# Mutational analysis of a minibinder against an ArsR family regulator

The target is a DNA-binding transcriptional regulator of the ArsR family from Bacillota, or possibly one domain of it. Its binding site is largely helical and rich in aromatic and aliphatic side chains.

Target sequence: MMMDHFSSDQAVNIYKSLGEPTRYLIVQLLLQHNQLSCTEIKDKINQVANSTLSHHLKLLKDCQVLQCTRRGKLRLYSCNKEVLTLYAPYLLK

Starting binder, 91 residues: NFDGNLNPEQLRELEQYLLENLAKLFSEVQAAKRGELDAAAVLRRVEAFDREVRRIFERNKASFGREQTHDFGFVLRTLRHFKRVLRRLLQ

Modelled complex:
């Protein structure tokens, strides 16, 4: 992906997603564990107050902070390290 | 502008203000990396916004909850990163 696709709208969406505490925690968990299914993320985040996990994952995926692949029946989420390197590299270390 | 006793609509406006300015500064940092903007000028704008963010936080922190506290921390960490990048360019 060409890095010249980082528009003002994309940067706003990425920072809005990372600025929310639950989504920030999801990103940290996926950096720590490399990839997790939705069920595994839910088990690790057992105090998600007024939002469903699937809504948070959709927002993170839509702004490309996360990516999702299939392995058989499972959907596995992982961080998009190219996006994080560009927008918030301090999260990677 | 954001001078305490913020209602929920004003808190949403503050969040949008912070995020839009952060995104604008991100774009300016990228342009400075490409040599399209003066890195020293971008650094001065990042430093000015950092001061403004801290002033807004100090004026309003008693009424901030978990979400606003996280937002400000995230914004300040991102601005710290922008300053690091720009200072490296200026070496």
């Amino acid at each position: 992906m060409m890095m010249d696709h980082f528009s003002s709208d994309q940067a706003v969406n990425i920072y809005k997603s990372l600025g929310e505490p639950t989504r920030y925690l999801i990103v940290q968990l996926l950096l720590q564990h490399n990839q997790l299914s939705c069920t595994e993320i839910k088990d690790k985040i057992n105090q998600v107050a007024n939002s469903t996990l699937s809504h948070h994952l959709k927002l993170l995926k839509d702004c490309q902070v996360l990516q999702c692949t299939r392995r058989g029946k499972l959907r596995l989420y992982s961080c998009n390290k190219e996006v994080l390197t560009l927008y918030a590299p301090y999260l990677l270390k | 502008n954001f001078d305490g006793n913020l209602n929920p609509e004003q808190l949403r406006e503050l969040e949008q203000y912070l995020l839009e300015n952060l995104a604008k500064l991100f774009s300016e940092v990228q342009a400075a990396k490409r040599g399209e903007l003066d890195a020293a000028a971008v650094l001065r704008r990042v430093e000015a916004f950092d001061r403004e963010v801290r002033r807004i936080f100090e004026r309003n922190k008693a009424s901030f909850g978990r979400e606003q506290t996280h937002d400000f921390g995230f914004v300040l960490r991102t601005l710290r990163h922008f300053k690091r990048v720009l200072r490296r360019l200026l070496q």

Binder helix 1 initially lies against target F6, A11, V12, Y15, K16, L86 and Y87. Helix 3 covers target Y15, L18 through P21, Y24, P89 and Y90. All structures, and each mutation's effect on binding, are computed rather than measured. Each round mutates the incumbent, the best binder so far, and is compared with it.

## 1. R66→E

R66, in binder helix 3, rests against target P21. Reversing its charge is predicted to be harmless, and the incumbent stays. E66 makes no lasting contact, while binder E67 and H70 disengage from target E20. Reduced repulsion may offset the lost packing.

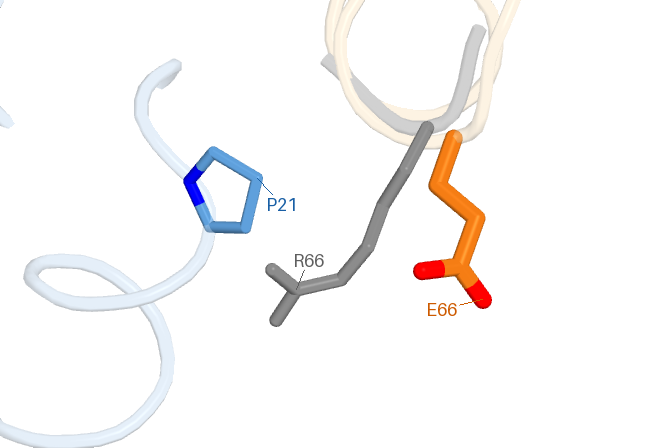
R66→E beside target P21, with the old side chain gray, the new one orange and target residues blue. Each close-up shows one of several predicted models, with close polar atoms joined by dashes; only those that persist from model to model count as bonds in the text.

## 2. A23→M

A23, in helix 1, sits against target A11 and V12. Methionine is predicted to be very harmful. No reliable binding arrangement emerges, probably because this closely packed spot lacks room for a long side chain.

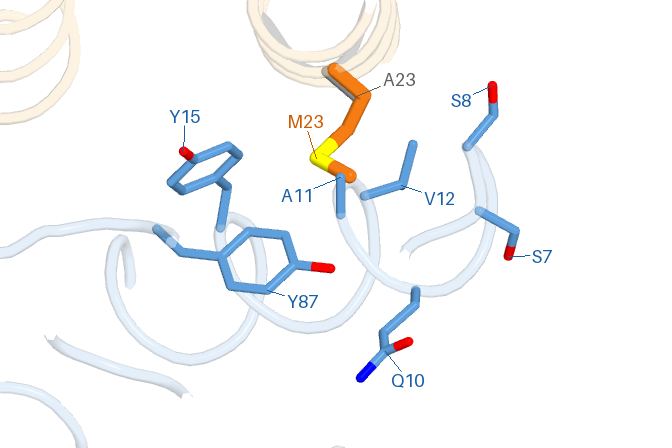
A23→M laid onto the earlier pose, with target residues including A11, V12 and Y15.

## 3. R34→F

R34, in helix 1, only grazes target F6. The mutation is predicted to be harmless but is not retained. F34 reaches target M2, a peripheral contact that apparently adds little.

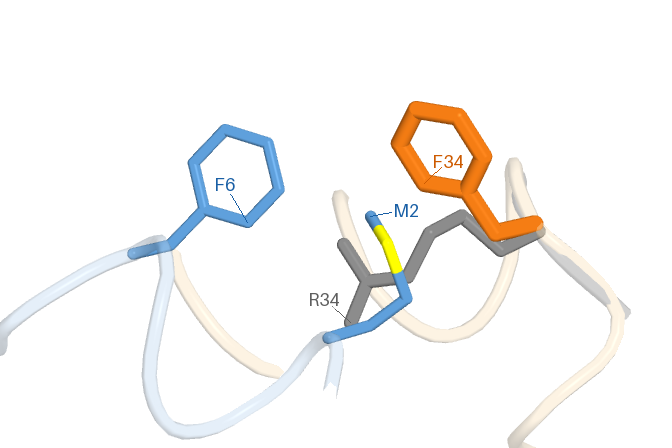
R34→F with target M2 and F6.

## 4. R77→E

R77, in helix 3, has marginal contact with target Y24 and Y90. Glutamate is predicted to be helpful and enters the incumbent. E77 settles against target Y90, although binder F26 loses target F6 and binder H70 loses its hydrogen bond to the target G19 backbone. The shorter side chain may fit better beside the tyrosine.

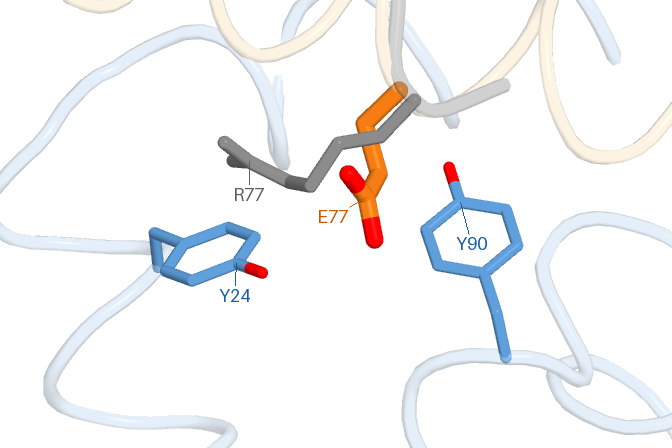
R77→E with target Y24 and Y90.

## 5. E67→R + F74→D + R84→L

In helix 3, E67 touches target P21 near the like-charged E20, F74 nestles among target Y15, L18, G19, Y24 and Y90, and R84 has no stable contact. The combination is predicted to be strongly harmful. The binder adopts a different pose, with D74 touching target V12 and hydrogen-bonding to target S8, near the acidic D9. Neither R67 nor L84 holds the target. Replacing a central aromatic ring with a charge is the likeliest cause, though it is not tested alone.

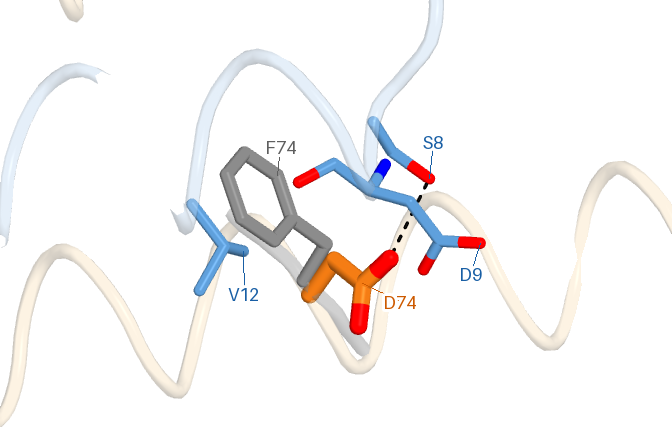
F74→D with target S8, D9 and V12, the old binder laid onto the new pose.

## 6. D38→S

D38 lies in a binder loop without persistent target contact. Serine is predicted to be harmless, leaving the incumbent unchanged. It too stays off the target, which probably explains the neutral result.

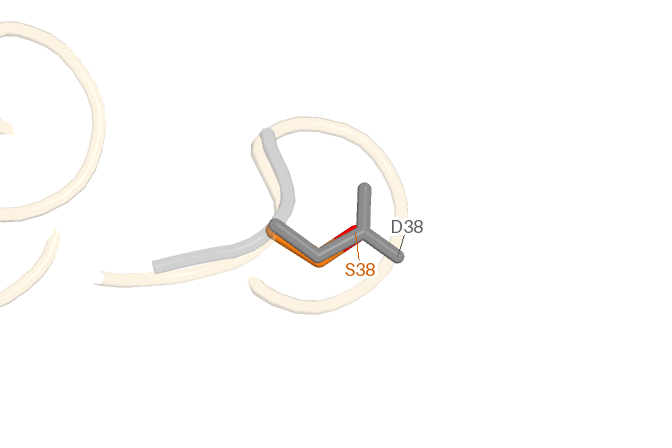
D38→S, with no target residue close enough to draw.

## 7. F26→L + Q30→L + E67→S

In helix 1, F26 contacts target Y15, L86 and Y87, and Q30 brushes target L86. In helix 3, E67 lies by target E20 and P21. Together the mutations are predicted to be helpful, and all are carried forward.

L26 meets target F6, Y15 and Y87, L30 meets target F6 and L86, and S67 skims target G19 and P21. Binder S27 gains contact with target F6 and binder E77 hydrogen-bonds to target Y24, while binder A23 and T78 lose target V12 and Y15, respectively. Better hydrophobic packing and relief of charge repulsion may both contribute.

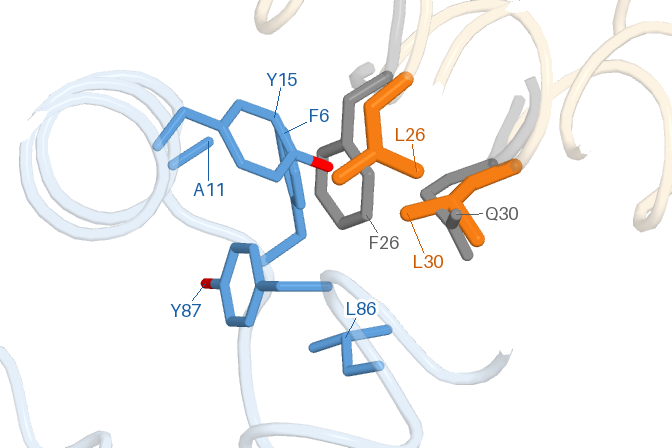
F26→L + Q30→L with target F6, A11, Y15, L86 and Y87.

## 8. L30→Q

L30 bridges target F6 and L86. Restoring glutamine is predicted to be very harmful. Q30 keeps only the contact with target F6, suggesting that in this background a nonpolar side chain spanning both residues matters.

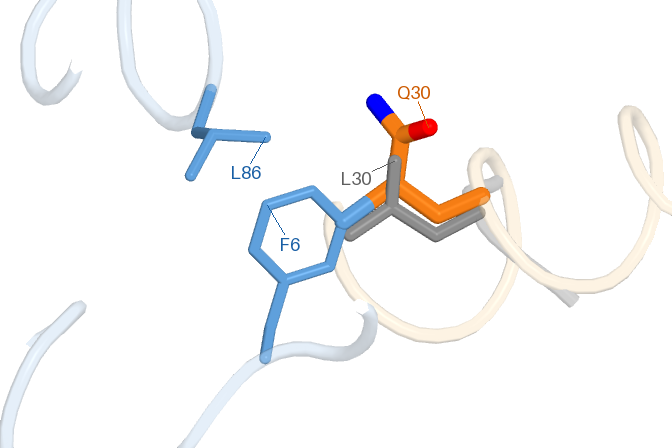
L30→Q with target F6 and L86.

## 9. L30→H

The same leucine, between target F6 and L86, becomes histidine. The predicted effect is severely harmful. H30 touches target F6 and hydrogen-bonds to the target L86 backbone, but that bond seems a poor substitute for leucine's hydrophobic fit.

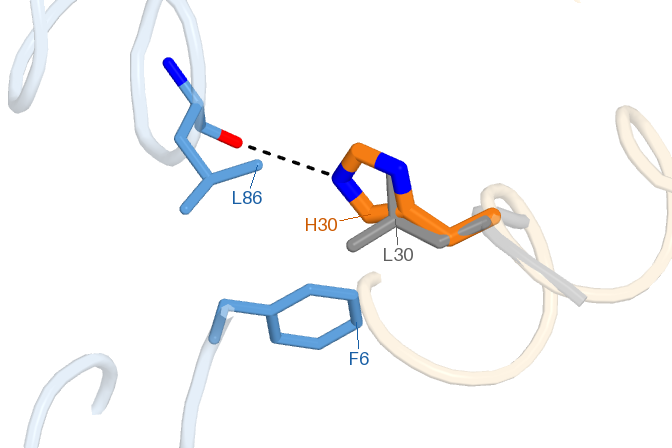
L30→H with target F6 and L86.

## 10. R66→I + H70→Y + H81→I

Along helix 3, R66 touches target P21, and H81 rests on target P89 and Y90. H70 lies against target G19, E20, P21 and Y24 and hydrogen-bonds to the target L18 backbone. This set is predicted to be highly harmful, and yields no dependable pose. Tyrosine may be too large to reproduce the H70 bond, but the individual effects cannot be separated.

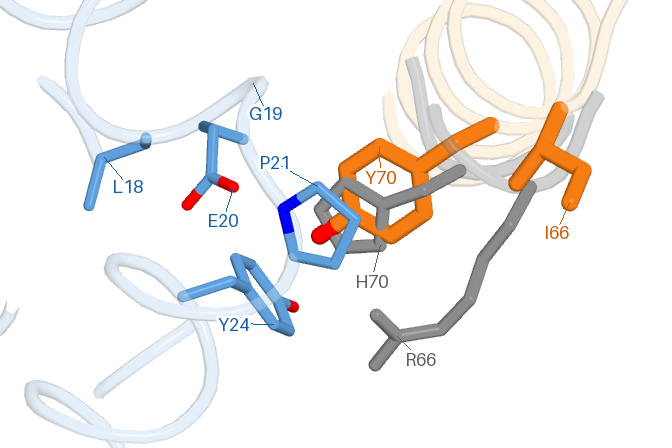
H70→Y + R66→I with target L18, G19, E20, P21 and Y24.

## 11. L30→I + R66→W + T78→I

L30 contacts target F6 and L86, and R66 contacts target P21. T78, in helix 3, leans on target Y90 and hydrogen-bonds to it. Changing all three is predicted to be very harmful. The binder cannot be placed with confidence. Loss of the threonine hydroxyl, altered branching at position 30 and tryptophan's bulk are all possible causes.

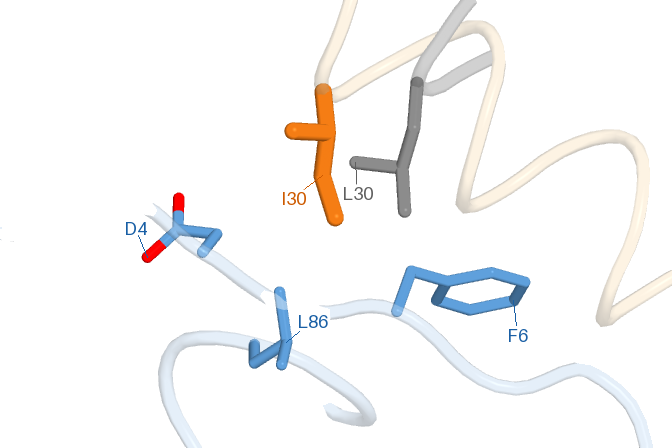
L30→I with target D4, F6 and L86.

## 12. E15→R + L22→F + R66→K

In helix 1, E15 grazes target K16 and L22 abuts target Y15, while R66 in helix 3 meets target P21. The trio is predicted to be strongly harmful, with no trustworthy complex. Arginine could repel target K16, or phenylalanine could crowd target Y15, but neither is examined alone.

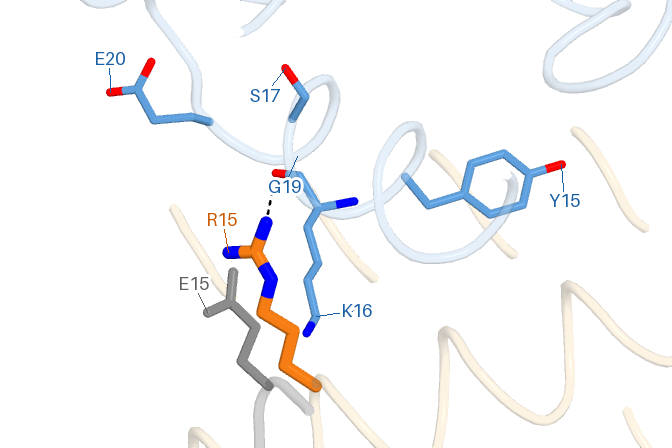
E15→R with target Y15, K16, S17, G19 and E20.

## 13. L14→A

L14, in helix 1, makes no sustained contact with the target. Alanine is predicted to be helpful, and the variant becomes the incumbent. A14 has no such contact either, so the contacts do not explain the gain.

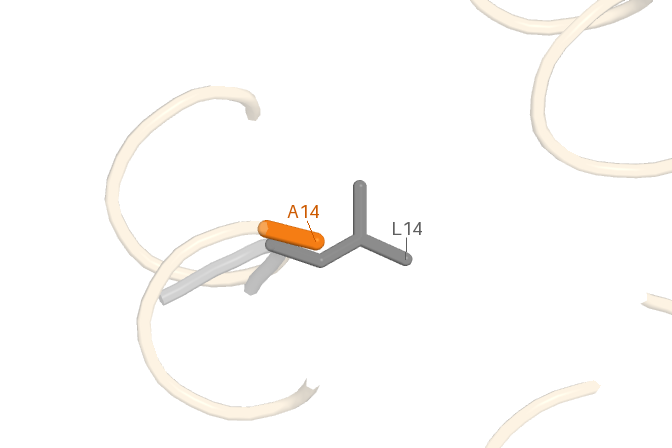
L14→A, with no target residue close enough to draw.

## 14. A23→I + S27→Y + T78→I

A23 now lightly touches target F6, S8, A11, V12 and Y15. S27, a helical turn away, contacts target F6. T78 meets target Y15 again and keeps its bond to target Y90. These mutations are predicted to be severely harmful, leaving the pose unresolved. Crowding at position 23 would agree with round 2, and hydroxyl loss at 78 with round 11, although the bulky Y27 may also contribute.

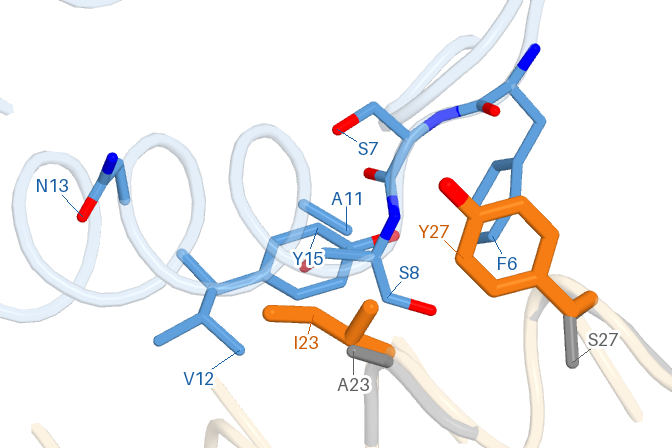
A23→I + S27→Y laid onto the earlier pose, with target residues including F6, A11, V12 and Y15.

## 15. S27→G

S27 lies against target F6. Removing its side chain is predicted to be harmless, and the incumbent keeps serine. G27 only skims target F6, and binder A23 replaces binder L19 against target V12. The serine contact appears dispensable.

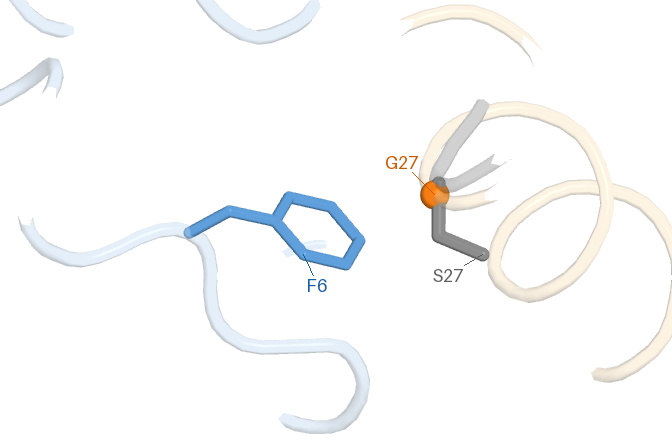
S27→G with target F6.

## 16. Q16→L

Q16, in helix 1, just reaches target V12. Leucine here is predicted to be very harmful. Its contact is equally faint, and binder L19 loses target V12. That loss also occurs in the neutral round 15, so the contacts offer no clear explanation.

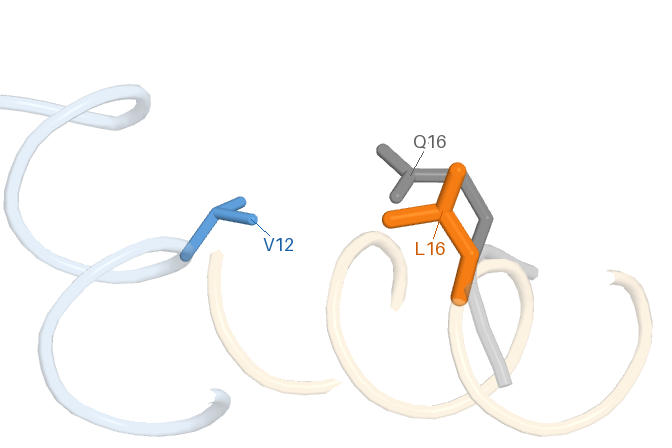
Q16→L with target V12.

## 17. D71→F

D71, in helix 3, brushes target G19. Phenylalanine is predicted to be helpful and is retained. F71 packs against target G19, while binder L19 loses target V12. Glycine leaves the target backbone exposed, and an aromatic ring probably covers it better than a carboxylate does.

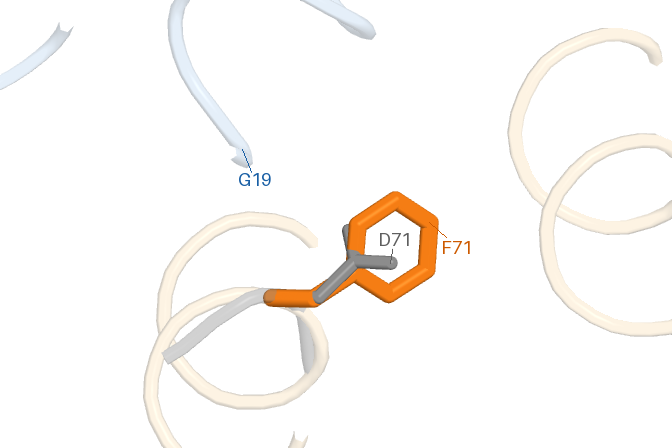
D71→F with target G19.

## The resulting design and what the target favors

The round 17 design is the best overall, carrying L14→A + F26→L + Q30→L + E67→S + D71→F + R77→E. It is predicted to be far better than the start, and its interface is modelled with confidence.

Final sequence: NFDGNLNPEQLREAEQYLLENLAKLLSEVLAAKRGELDAAAVLRRVEAFDREVRRIFERNKASFGRSQTHFFGFVLETLRHFKRVLRRLLQ

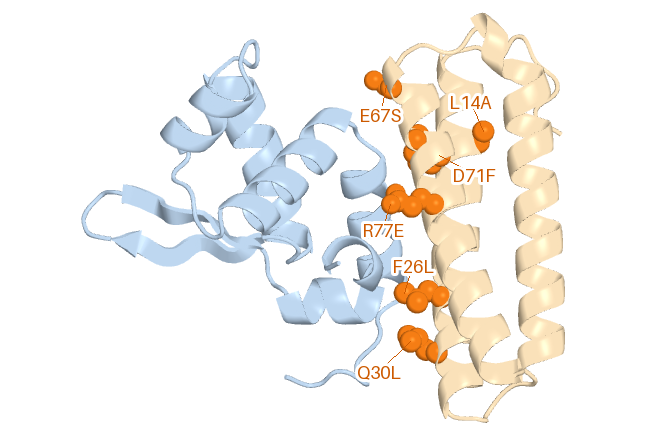
The final complex, with the target pale blue, the binder pale orange and side chains that differ from the start as orange spheres.

On binder helix 1, the predictions favor a compact nonpolar face: L19 and L22 against target Y15, a small A23 against target A11, and L26 and L30 at the patch formed by target F6, L86 and Y87. Leucine at 30 has the most direct support. Alanine at 14 and glutamine at 16 are each preferred to leucine, for unclear reasons.

On helix 3, they favor aromatic F71 over target G19, aromatic F74 among target Y15, Y24 and Y90, and glutamate over arginine at 77. Binder H70, E77 and T78 supply hydrogen bonds to the target's L18 backbone, Y24 and Y90, respectively, and H81 covers target P89 and Y90. A neutral S67 avoids a like charge near target E20. Support for the residues at binder positions 22, 26, 67, 70, 74, 78 and 81 comes only from contacts and combined mutations, and position 19 is never varied.

The predictions argue against bulk at binder position 23 and polar residues at 30 and, less certainly, against a charge at 74 or loss of the hydrogen bonds at 70 and 78.